# Antibody Fv design against ICEBs1 excisionase

The target was ICEBs1 excisionase from Bacillota, possibly just one domain of the protein.

Target sequence: MNAKTDDVFVRSAELQEMLGVKRTKAFLIIKQLNKELADKGYITIRGRVPRKYFYERLGIVGAKA

Starting Fv: VH: QVQLVQSGAEVKKPGSSVKVSCKASGGSISDFIVSWVRQAPGQGLEWMGWILPRYGVINYAQKFQGRVIITADESSNTAYMELNSLKSEDTAVYYCAKERVIYNAYGYLTKDIPLDIWGQGTMVTVSS VL: DIVLTQTPLSLPVSLGDQASISCRSSQSLQDSNGNDYLHWYLQKPGQSPKLLIYKASNRFSGVPDRFSGSGSGTDFTLKISRVEAEDLGVYFCSQSLTPSSVTFGAGTKLELK

In silico complex, binder last:
């Protein structure tokens, strides 16, 4: 059965606000994260990325100076 | 338990199109992948593509890209496969089949059980 | 494209025999978690294919325990411990390593001698 989709995904608008980036950059970030998940065998949805994956990757990226 | 019932056999002329339906019962078509697989007479199985209707996610096999259109109508609980520009080589039985998807604890969407329920098949014959 | 090669293409048996069917993949079907995305189907004459084994070794619901799957990476085997008349037909292996690509082996026909 499906989980609630809106609670589990980050979309472009939310990502722009959280990271202070413009739409084009936000789209590229979502596309890259979805490519990483697809390479791991997961089904991805254009324009949104799982919230937990976004936070995991944000923390890793943010930790690297 | 989900069941898939397909439309009846079709005889088509080269250059025409065919649209095969796949009606689900015992579950919502929005909740699983519907895959399309064909089998030419005496031949093996050939995957054509799939749809996950809840999110509008569609994937086509490269061989059929540009000729196949896979859709779903959630109100009738029915998926469709349309194959255009038919040739005699397209004579085959066309199957729809279900794949179970699941969210894991992190919200990652993955295939769980592949092609577990199949429709009865639809024979499409392309001849002059 | 991932190519699956089944051997043998025809397997004549007597009822009660053990049968063994091989599927080899042109590249590894194992993900980073160790799951192998190789599946086995049986198509009886005049019928749709039916799932037997998924992810190399998991028996699908309702499949008799005389069917077993094994192997990993590129080499996989389906075994039938004691062939029954209802087991006759064509066996296909299939891979679904990525969600956007599915391929099938050419099939192995299990038939009476």
């Amino acid at each position: 059965m499906n989980a609630k989709t809106d609670d589990v995904f980050v979309r472009s608008a939310e990502l722009q606000e959280m990271l202070g980036v413009k739409r084009t950059k936000a789209f590229l970030i979502i596309k890259q994260l979805n490519k990483e998940l697809a390479d791991k065998g997961y089904i991805t949805i254009r324009g949104r990325v799982p919230r937990k994956y976004f936070y995991e990757r944000l923390g890793i990226v943010g930790a690297k100076a | 338990q989900v069941q898939l019932v397909q439309s009846g056999a079709e005889v088509k002329k080269p250059g025409s199109s065919v649209k095969v339906s796949c009606k689900a019962s015992g579950g919502s078509i929005s909740d699983f992948i519907v895959s399309w697989v064909r089998q030419a007479p005496g031949q093996g199985l050939e995957w054509m593509g799939w749809i996950l209707p809840r999110y509008g996610v569609i994937n086509y096999a490269q061989k059929f890209q540009g000729r196949v259109i896979i859709t779903a109508d959630e109100s009738s609980n029915t998926a469709y496969m349309e194959l255009n520009s038919l040739k005699s080589e397209d004579t085959a039985v066309y199957y729809c089949a279900k794949e179970r998807v699941i969210y894991n604890a992190y919200g990652y969407l993955t295939k769980d059980i592949p092609l577990d329920i199949w429709g009865q098949g639809t024979m499409v014959t392309v001849s002059s | 494209d991932i190519v699956l090669t089944q051997t043998p293409l025809s397997l004549p048996v007597s009822l009660g025999d053990q049968a063994s069917i091989s599927c080899r993949s042109s590249q590894s079907l194992q993900d980073s978690n160790g799951n192998d995305y190789l599946h086995w189907y049986l198509q009886k004459p005049g019928q749709s294919p039916k799932l037997l084994i998924y992810k190399a070794s998991n028996r699908f619901s309702g499949v008799p325990d005389r069917f077993s799957g094994s192997g990993s990476g590129t080499d996989f085997t389906l075994k039938i411990s004691r062939v029954e008349a209802e087991d006759l037909g064509v066996y296909f292996c299939s891979q679904s390593l990525t969600p956007s690509s599915v391929t099938f082996g050419a099939g192995t026909k299990l038939e009476l001698k």

The site centered on a target loop, G41 to I45, and the helix end just before it, L37 to K40. It also took in P50, the helical residues K52, Y53 and E56, and N-terminal residues such as F9. Target residues are written without a prefix, and binder residues carry H: (heavy chain) or L: (light chain), numbered sequentially along each chain.

In the starting model, H:Y108 of CDR-H3 lay against L37, Y42, P50 and Y53, while H:L109 formed a backbone-to-backbone hydrogen bond with I43. CDR-H2 covered I43 and I45, and L:P99 of CDR-L3 rested on G41 and I43. All structures and outcomes here were computed, and nothing was measured in the lab.

## Design 1: H:T110R

The H:T110R variant was predicted to be beneficial and became the best design so far. In CDR-H3, threonine had only grazed Y42 and I43. The longer arginine lay against Y42 and hydrogen-bonded to the K40 backbone, probably a good match because helix ends expose carbonyls to donors. Elsewhere, H:Y108 gained a hydrogen bond to the Y53 backbone, and H:Y103 came off F9.

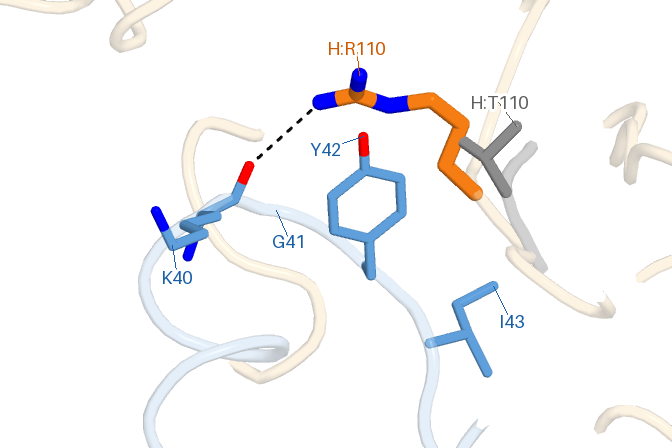
H:T110R beside K40 to I43, with the old side chain gray, the new one orange and target residues blue. In every panel, a dashed line is a polar contact in that particular model; the text counts only contacts that most of the models share.

## Design 2: H:R110L

Modeled next was H:R110L, which appeared to impair binding, so arginine stayed. Leucine still met Y42, but its side chain could not hydrogen-bond to K40, suggesting that hydrophobic contact supplied only part of arginine's value. H:Y108 also lost its bond to Y53, while H:Y103 returned to F9.

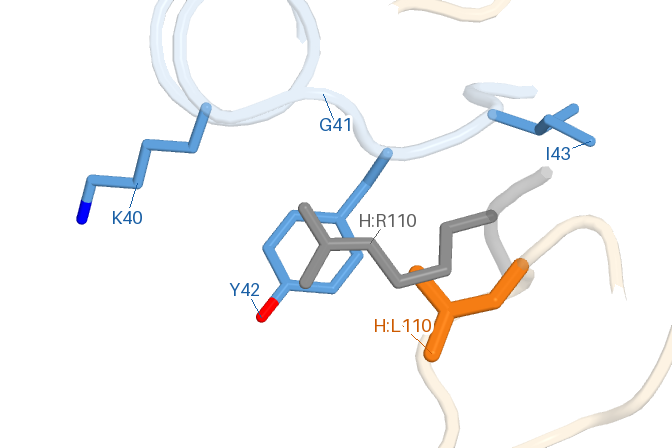
H:R110L with target residues K40, G41, Y42 and I43.

## Design 3: H:Y108V

H:Y108V lowered predicted affinity sharply and was discarded. The tyrosine had nestled among L37, Y42, P50 and Y53 and bonded to the Y53 backbone. With valine, the binder could not be placed reliably. A short, branched side chain probably could not span this broad hydrophobic patch.

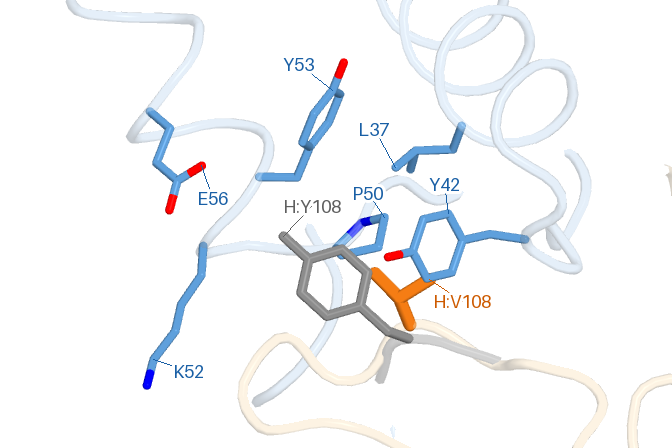
H:Y108V among target residues L37, Y42, P50, K52, Y53 and E56.

## Design 4: H:G107L

Modeling suggested that H:G107L greatly loosened binding relative to the best design so far, and it was dropped. This CDR-H3 glycine had just brushed V8, F9 and P50, and the leucine variant gave no trustworthy complex. There may have been no room for a large side chain, or the loop may have needed glycine's backbone freedom.

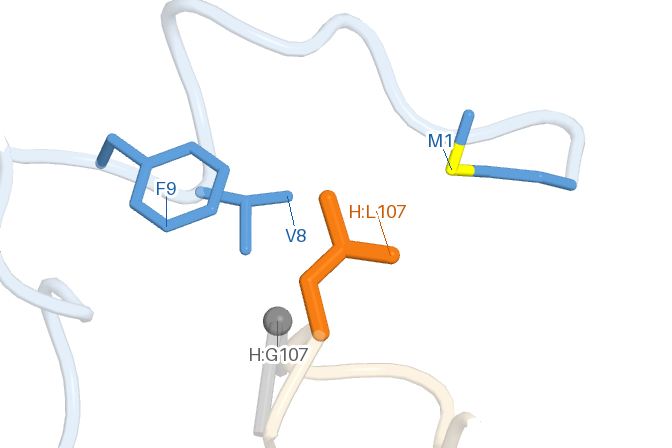
H:G107L near target residues M1, V8 and F9.

## Design 5: H:L109H/H:R110V/L:P99D

On evaluation, H:L109H/H:R110V/L:P99D was expected to bind far more weakly than the best design so far and was not kept. The original residues had together gripped K40 to I43, and no dependable binding mode remained. Putting polar groups against I43 and removing the donor to K40 could both have hurt, but their effects were not separated.

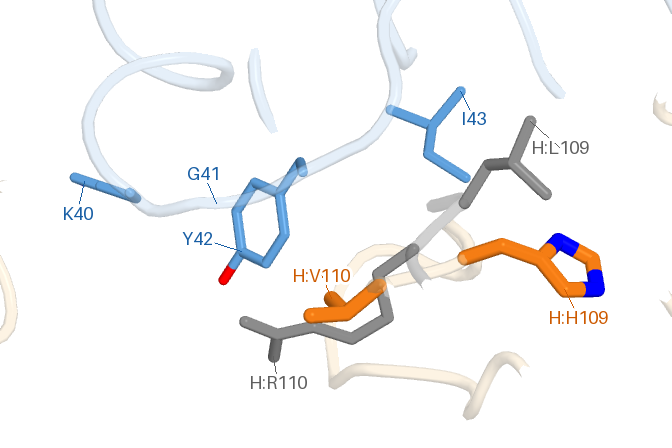
H:L109H/H:R110V along target residues K40 to I43.

## Design 6: H:W50T

The computed verdict on H:W50T was detrimental, so tryptophan remained. Its large ring in CDR-H2 had covered I43, whereas threonine made no consistent contact with the target. L:P99 also slipped off G41. The tryptophan may therefore have both buried I43 and supported the neighboring light-chain loop.

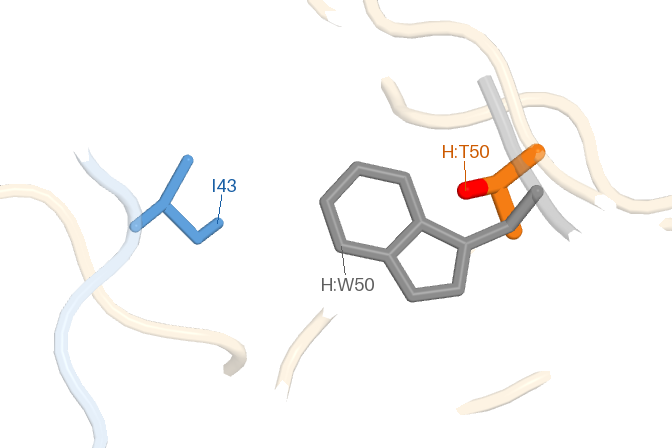
H:W50T beside target residue I43.

## Design 7: H:Y103D/H:Y106W/H:Y108W

When H:Y103D/H:Y106W/H:Y108W was modeled, it appeared to impair binding and was set aside. H:D103 formed a salt bridge with K4, where tyrosine had lacked a stable partner, and H:W106 kept the contact with K52. H:W108 still met Y42, P50 and Y53 but lost L37 and the Y53 hydrogen bond, while H:V101 reached I43. A poorer fit at H:108 may have outweighed the gains, although no mutation was isolated.

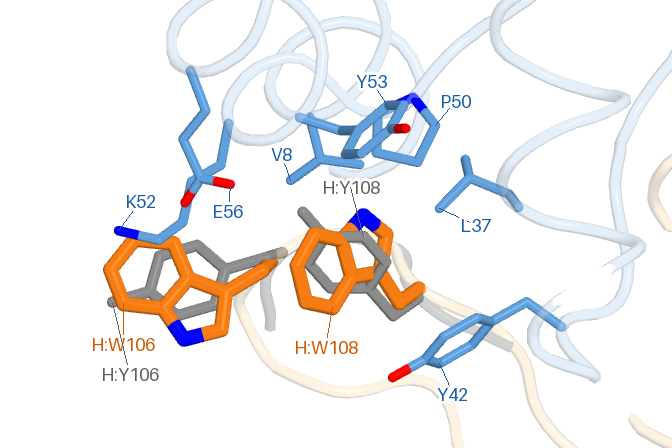
H:Y106W/H:Y108W with target residues including L37, Y42, P50, K52 and Y53.

## Design 8: H:G107W/H:R110M/H:K111W

H:G107W/H:R110M/H:K111W caused a large fall in predicted affinity and was rejected. No reliable complex emerged. Within CDR-H3, bulky rings replaced the glycine near V8 and F9 and a lysine that had skimmed I43, while methionine removed the donor to K40. Crowding at H:107 would agree with design 4, but the other mutations could also have contributed.

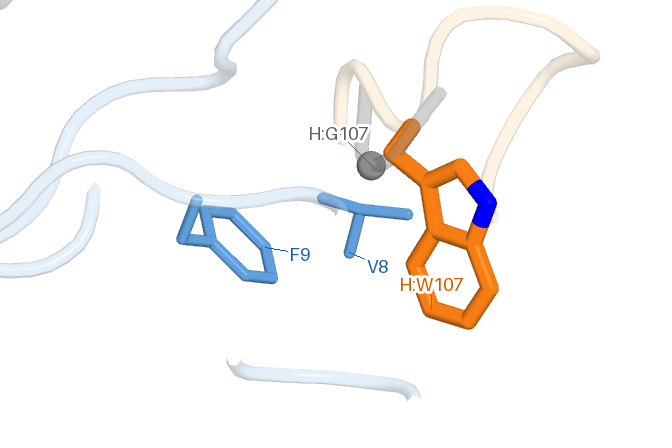
H:G107W beside target residues V8 and F9.

## Design 9: H:Y106I

The modeled complex suggested that H:Y106I loosened binding, and the mutation was not carried forward. Tyrosine had lain along K52, which isoleucine hardly reached, and H:Y108 lost its hydrogen bond to Y53. A flat ring can cover a lysine's long side chain, and the shorter, branched isoleucine probably did this poorly.

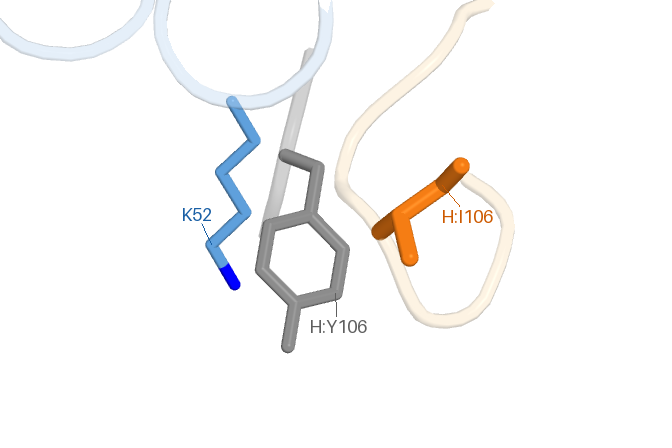
H:Y106I beside target residue K52, with the old binder laid onto the new pose.

## Design 10: H:Y55F

With H:Y55F, the binder was predicted to bind more strongly, and it became the best design so far. This CDR-H2 ring rested on I45 both before and after, so the contacts did not explain the gain. Losing the hydroxyl may simply have suited a nonpolar neighbor.

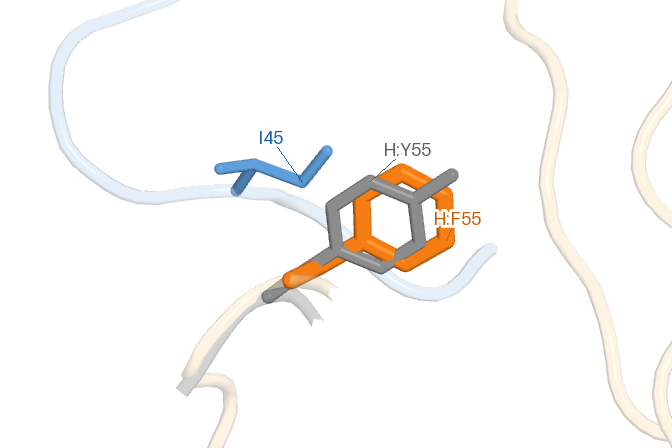
H:Y55F beside target residue I45.

## Design 11: H:G107L/H:R110L/L:L97Y

The H:G107L/H:R110L/L:L97Y variant was computed to be strongly detrimental and was dropped. Its placement on the target was too uncertain to read contacts from. Each heavy-chain mutation had already hurt alone, one near V8 and F9 and the other at K40. The effect of replacing L:L97, a CDR-L3 residue at the edge of G41, remained unknown.

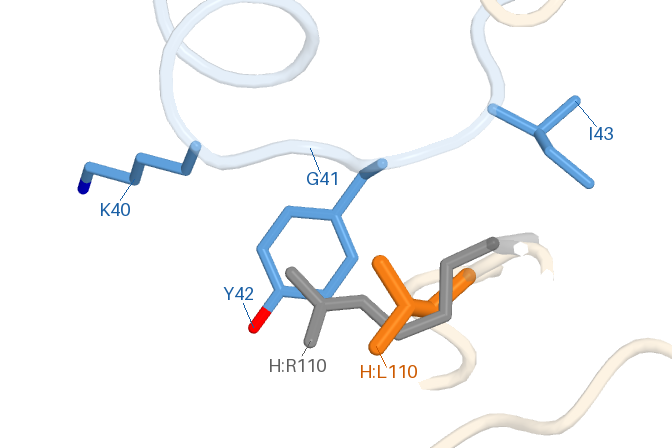
H:R110L alongside target residues K40 to I43.

## Design 12: H:Y106D/L:D31S/L:T98R

Modeled here was H:Y106D/L:D31S/L:T98R, which appeared to enhance binding and became the best design so far. H:D106 stayed against K52 and added a salt bridge to it. In CDR-L1, L:S31 hydrogen-bonded to the K40 backbone, where aspartate had made no lasting contact. In CDR-L3, L:R98 just reached A38 and D39, which threonine had not. H:R110 also settled onto G41, and L:P99 onto Y42. Charge pairing was a plausible contributor, but the gain belonged to the combination.

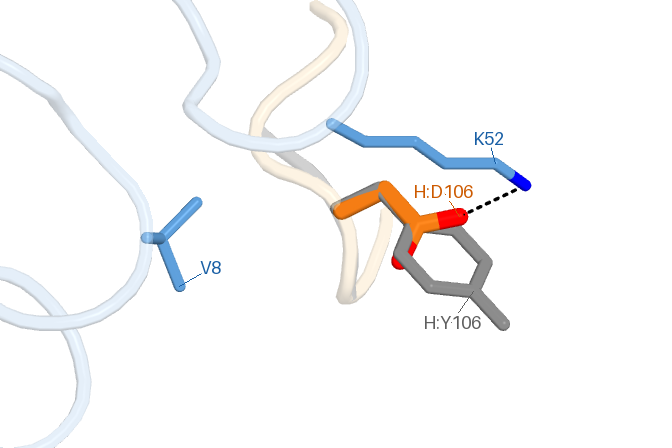
H:Y106D with target residues V8 and K52.

## Design 13: H:L109F

H:L109F lowered the binder's predicted affinity, so leucine stayed. Phenylalanine kept the backbone hydrogen bond and side-chain contact with I43 and extended to I45, while H:V101 gained contact with I43. These additions did not account for the loss, though the rigid ring may have fitted less comfortably.

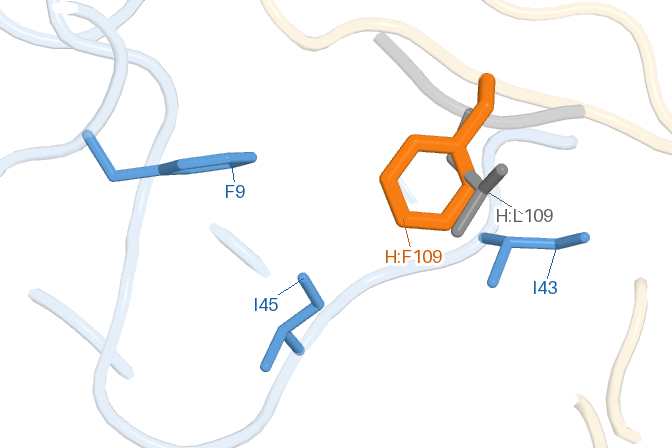
H:L109F among target residues F9, I43 and I45.

## Design 14: H:R110V

The modeled complex indicated that H:R110V loosened binding greatly, and arginine was retained. Valine touched Y42 but gave up G41 and the K40 hydrogen bond. H:Y108 also lost L37, and L:P99 lost Y42, suggesting that arginine had helped seat the surrounding interface.

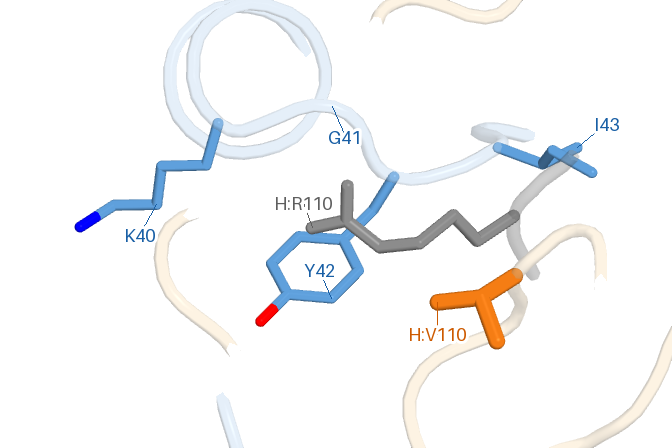
H:R110V with target residues K40, G41, Y42 and I43.

## Design 15: H:Y103F/H:Y108E/H:L109M

Once evaluated, H:Y103F/H:Y108E/H:L109M was expected to bind far more weakly than the best design so far and was discarded. The original residues had contacted F9, the patch around Y42 and P50, and I43, respectively. The variant had no convincing placement. A charged glutamate facing that hydrophobic patch was the likeliest cause, although it was not tested alone.

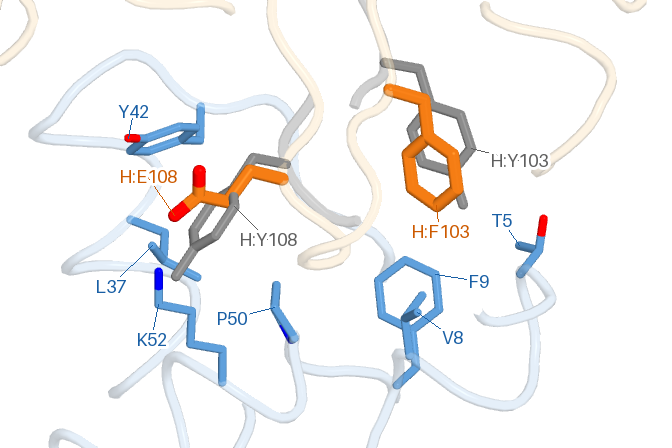
H:Y103F/H:Y108E with target residues including F9, L37, Y42 and P50.

## Design 16: H:Y103V/H:D106F/H:L109M

The predicted effect of H:Y103V/H:D106F/H:L109M was inconsequential, and the best design so far stood. H:V103 lost F9, and H:F106 lay against K52 without the salt bridge. H:M109 preserved the interactions with I43 and added I45. Elsewhere, H:V101 met I43 and H:R110 left G41. Gains and losses may have cancelled, or each may have been small.

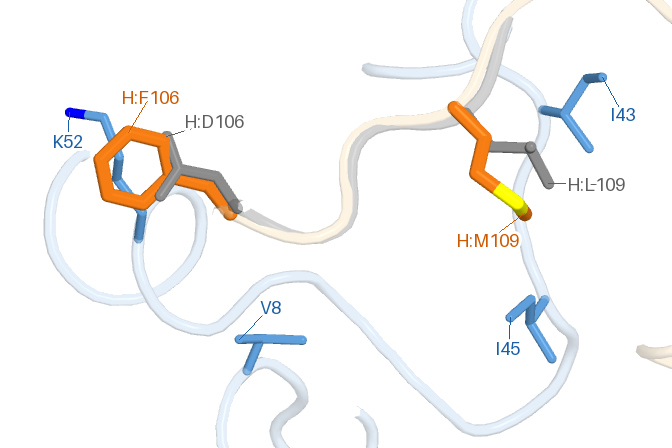
H:D106F/H:L109M with target residues V8, I43, I45 and K52.

## Design 17: L:S31A

L:S31A left predicted affinity about unchanged, and serine was kept. Without the hydroxyl, alanine lost the hydrogen bond to the K40 backbone and only grazed that residue. This bond therefore probably contributed little.

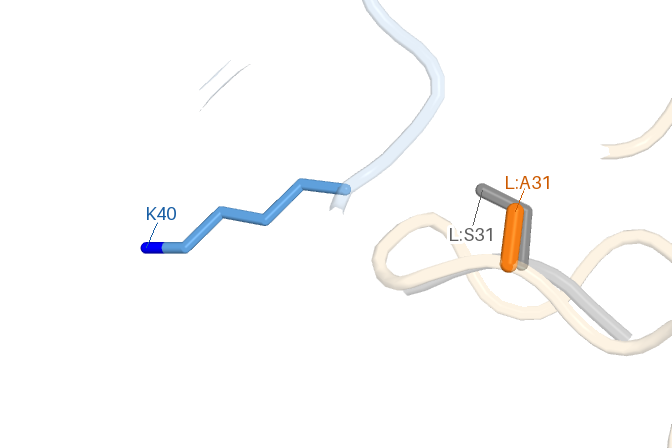
L:S31A beside target residue K40.

## Final design: H:Y55F/H:Y106D/H:T110R/L:D31S/L:T98R

Design 12 was the best overall, carrying its own mutations and those of designs 1 and 10. It was predicted to bind far better than the starting Fv, with moderate confidence in the modeled interface.

Final sequence: VH: QVQLVQSGAEVKKPGSSVKVSCKASGGSISDFIVSWVRQAPGQGLEWMGWILPRFGVINYAQKFQGRVIITADESSNTAYMELNSLKSEDTAVYYCAKERVIYNADGYLRKDIPLDIWGQGTMVTVSS VL: DIVLTQTPLSLPVSLGDQASISCRSSQSLQSSNGNDYLHWYLQKPGQSPKLLIYKASNRFSGVPDRFSGSGSGTDFTLKISRVEAEDLGVYFCSQSLRPSSVTFGAGTKLELK

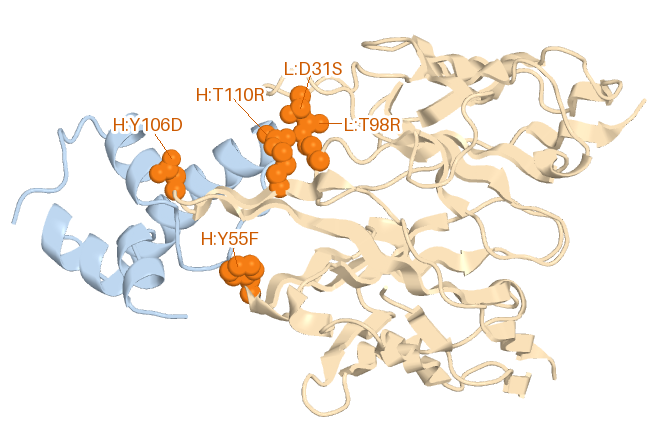
The whole final complex, with the target pale blue, the binder pale orange and side chains that differ from the start as orange spheres.

## What this target wanted from a binder

The predictions favored a CDR-H3 core of glycine at H:107, tyrosine at H:108 against L37, Y42, P50 and Y53, and arginine at H:110 reaching across Y42 to the K40 backbone. At H:109, whose backbone paired with I43, leucine was preferred to phenylalanine, and methionine was tolerated in one combination.

Around that core, they favored hydrophobic cover for the target loop, with H:W50 on I43 and H:F55 on I45. L:P99 also lay there but was never varied alone. H:106 appeared to need a side chain that engaged K52, either aspartate or an aromatic ring, whereas L:31 accepted serine or alanine.

They disfavored bulk at H:107, a small or probably a charged residue at H:108, aliphatic replacements for H:R110, threonine at H:50 and isoleucine at H:106. Extra contacts from a larger side chain did not by themselves improve predicted binding.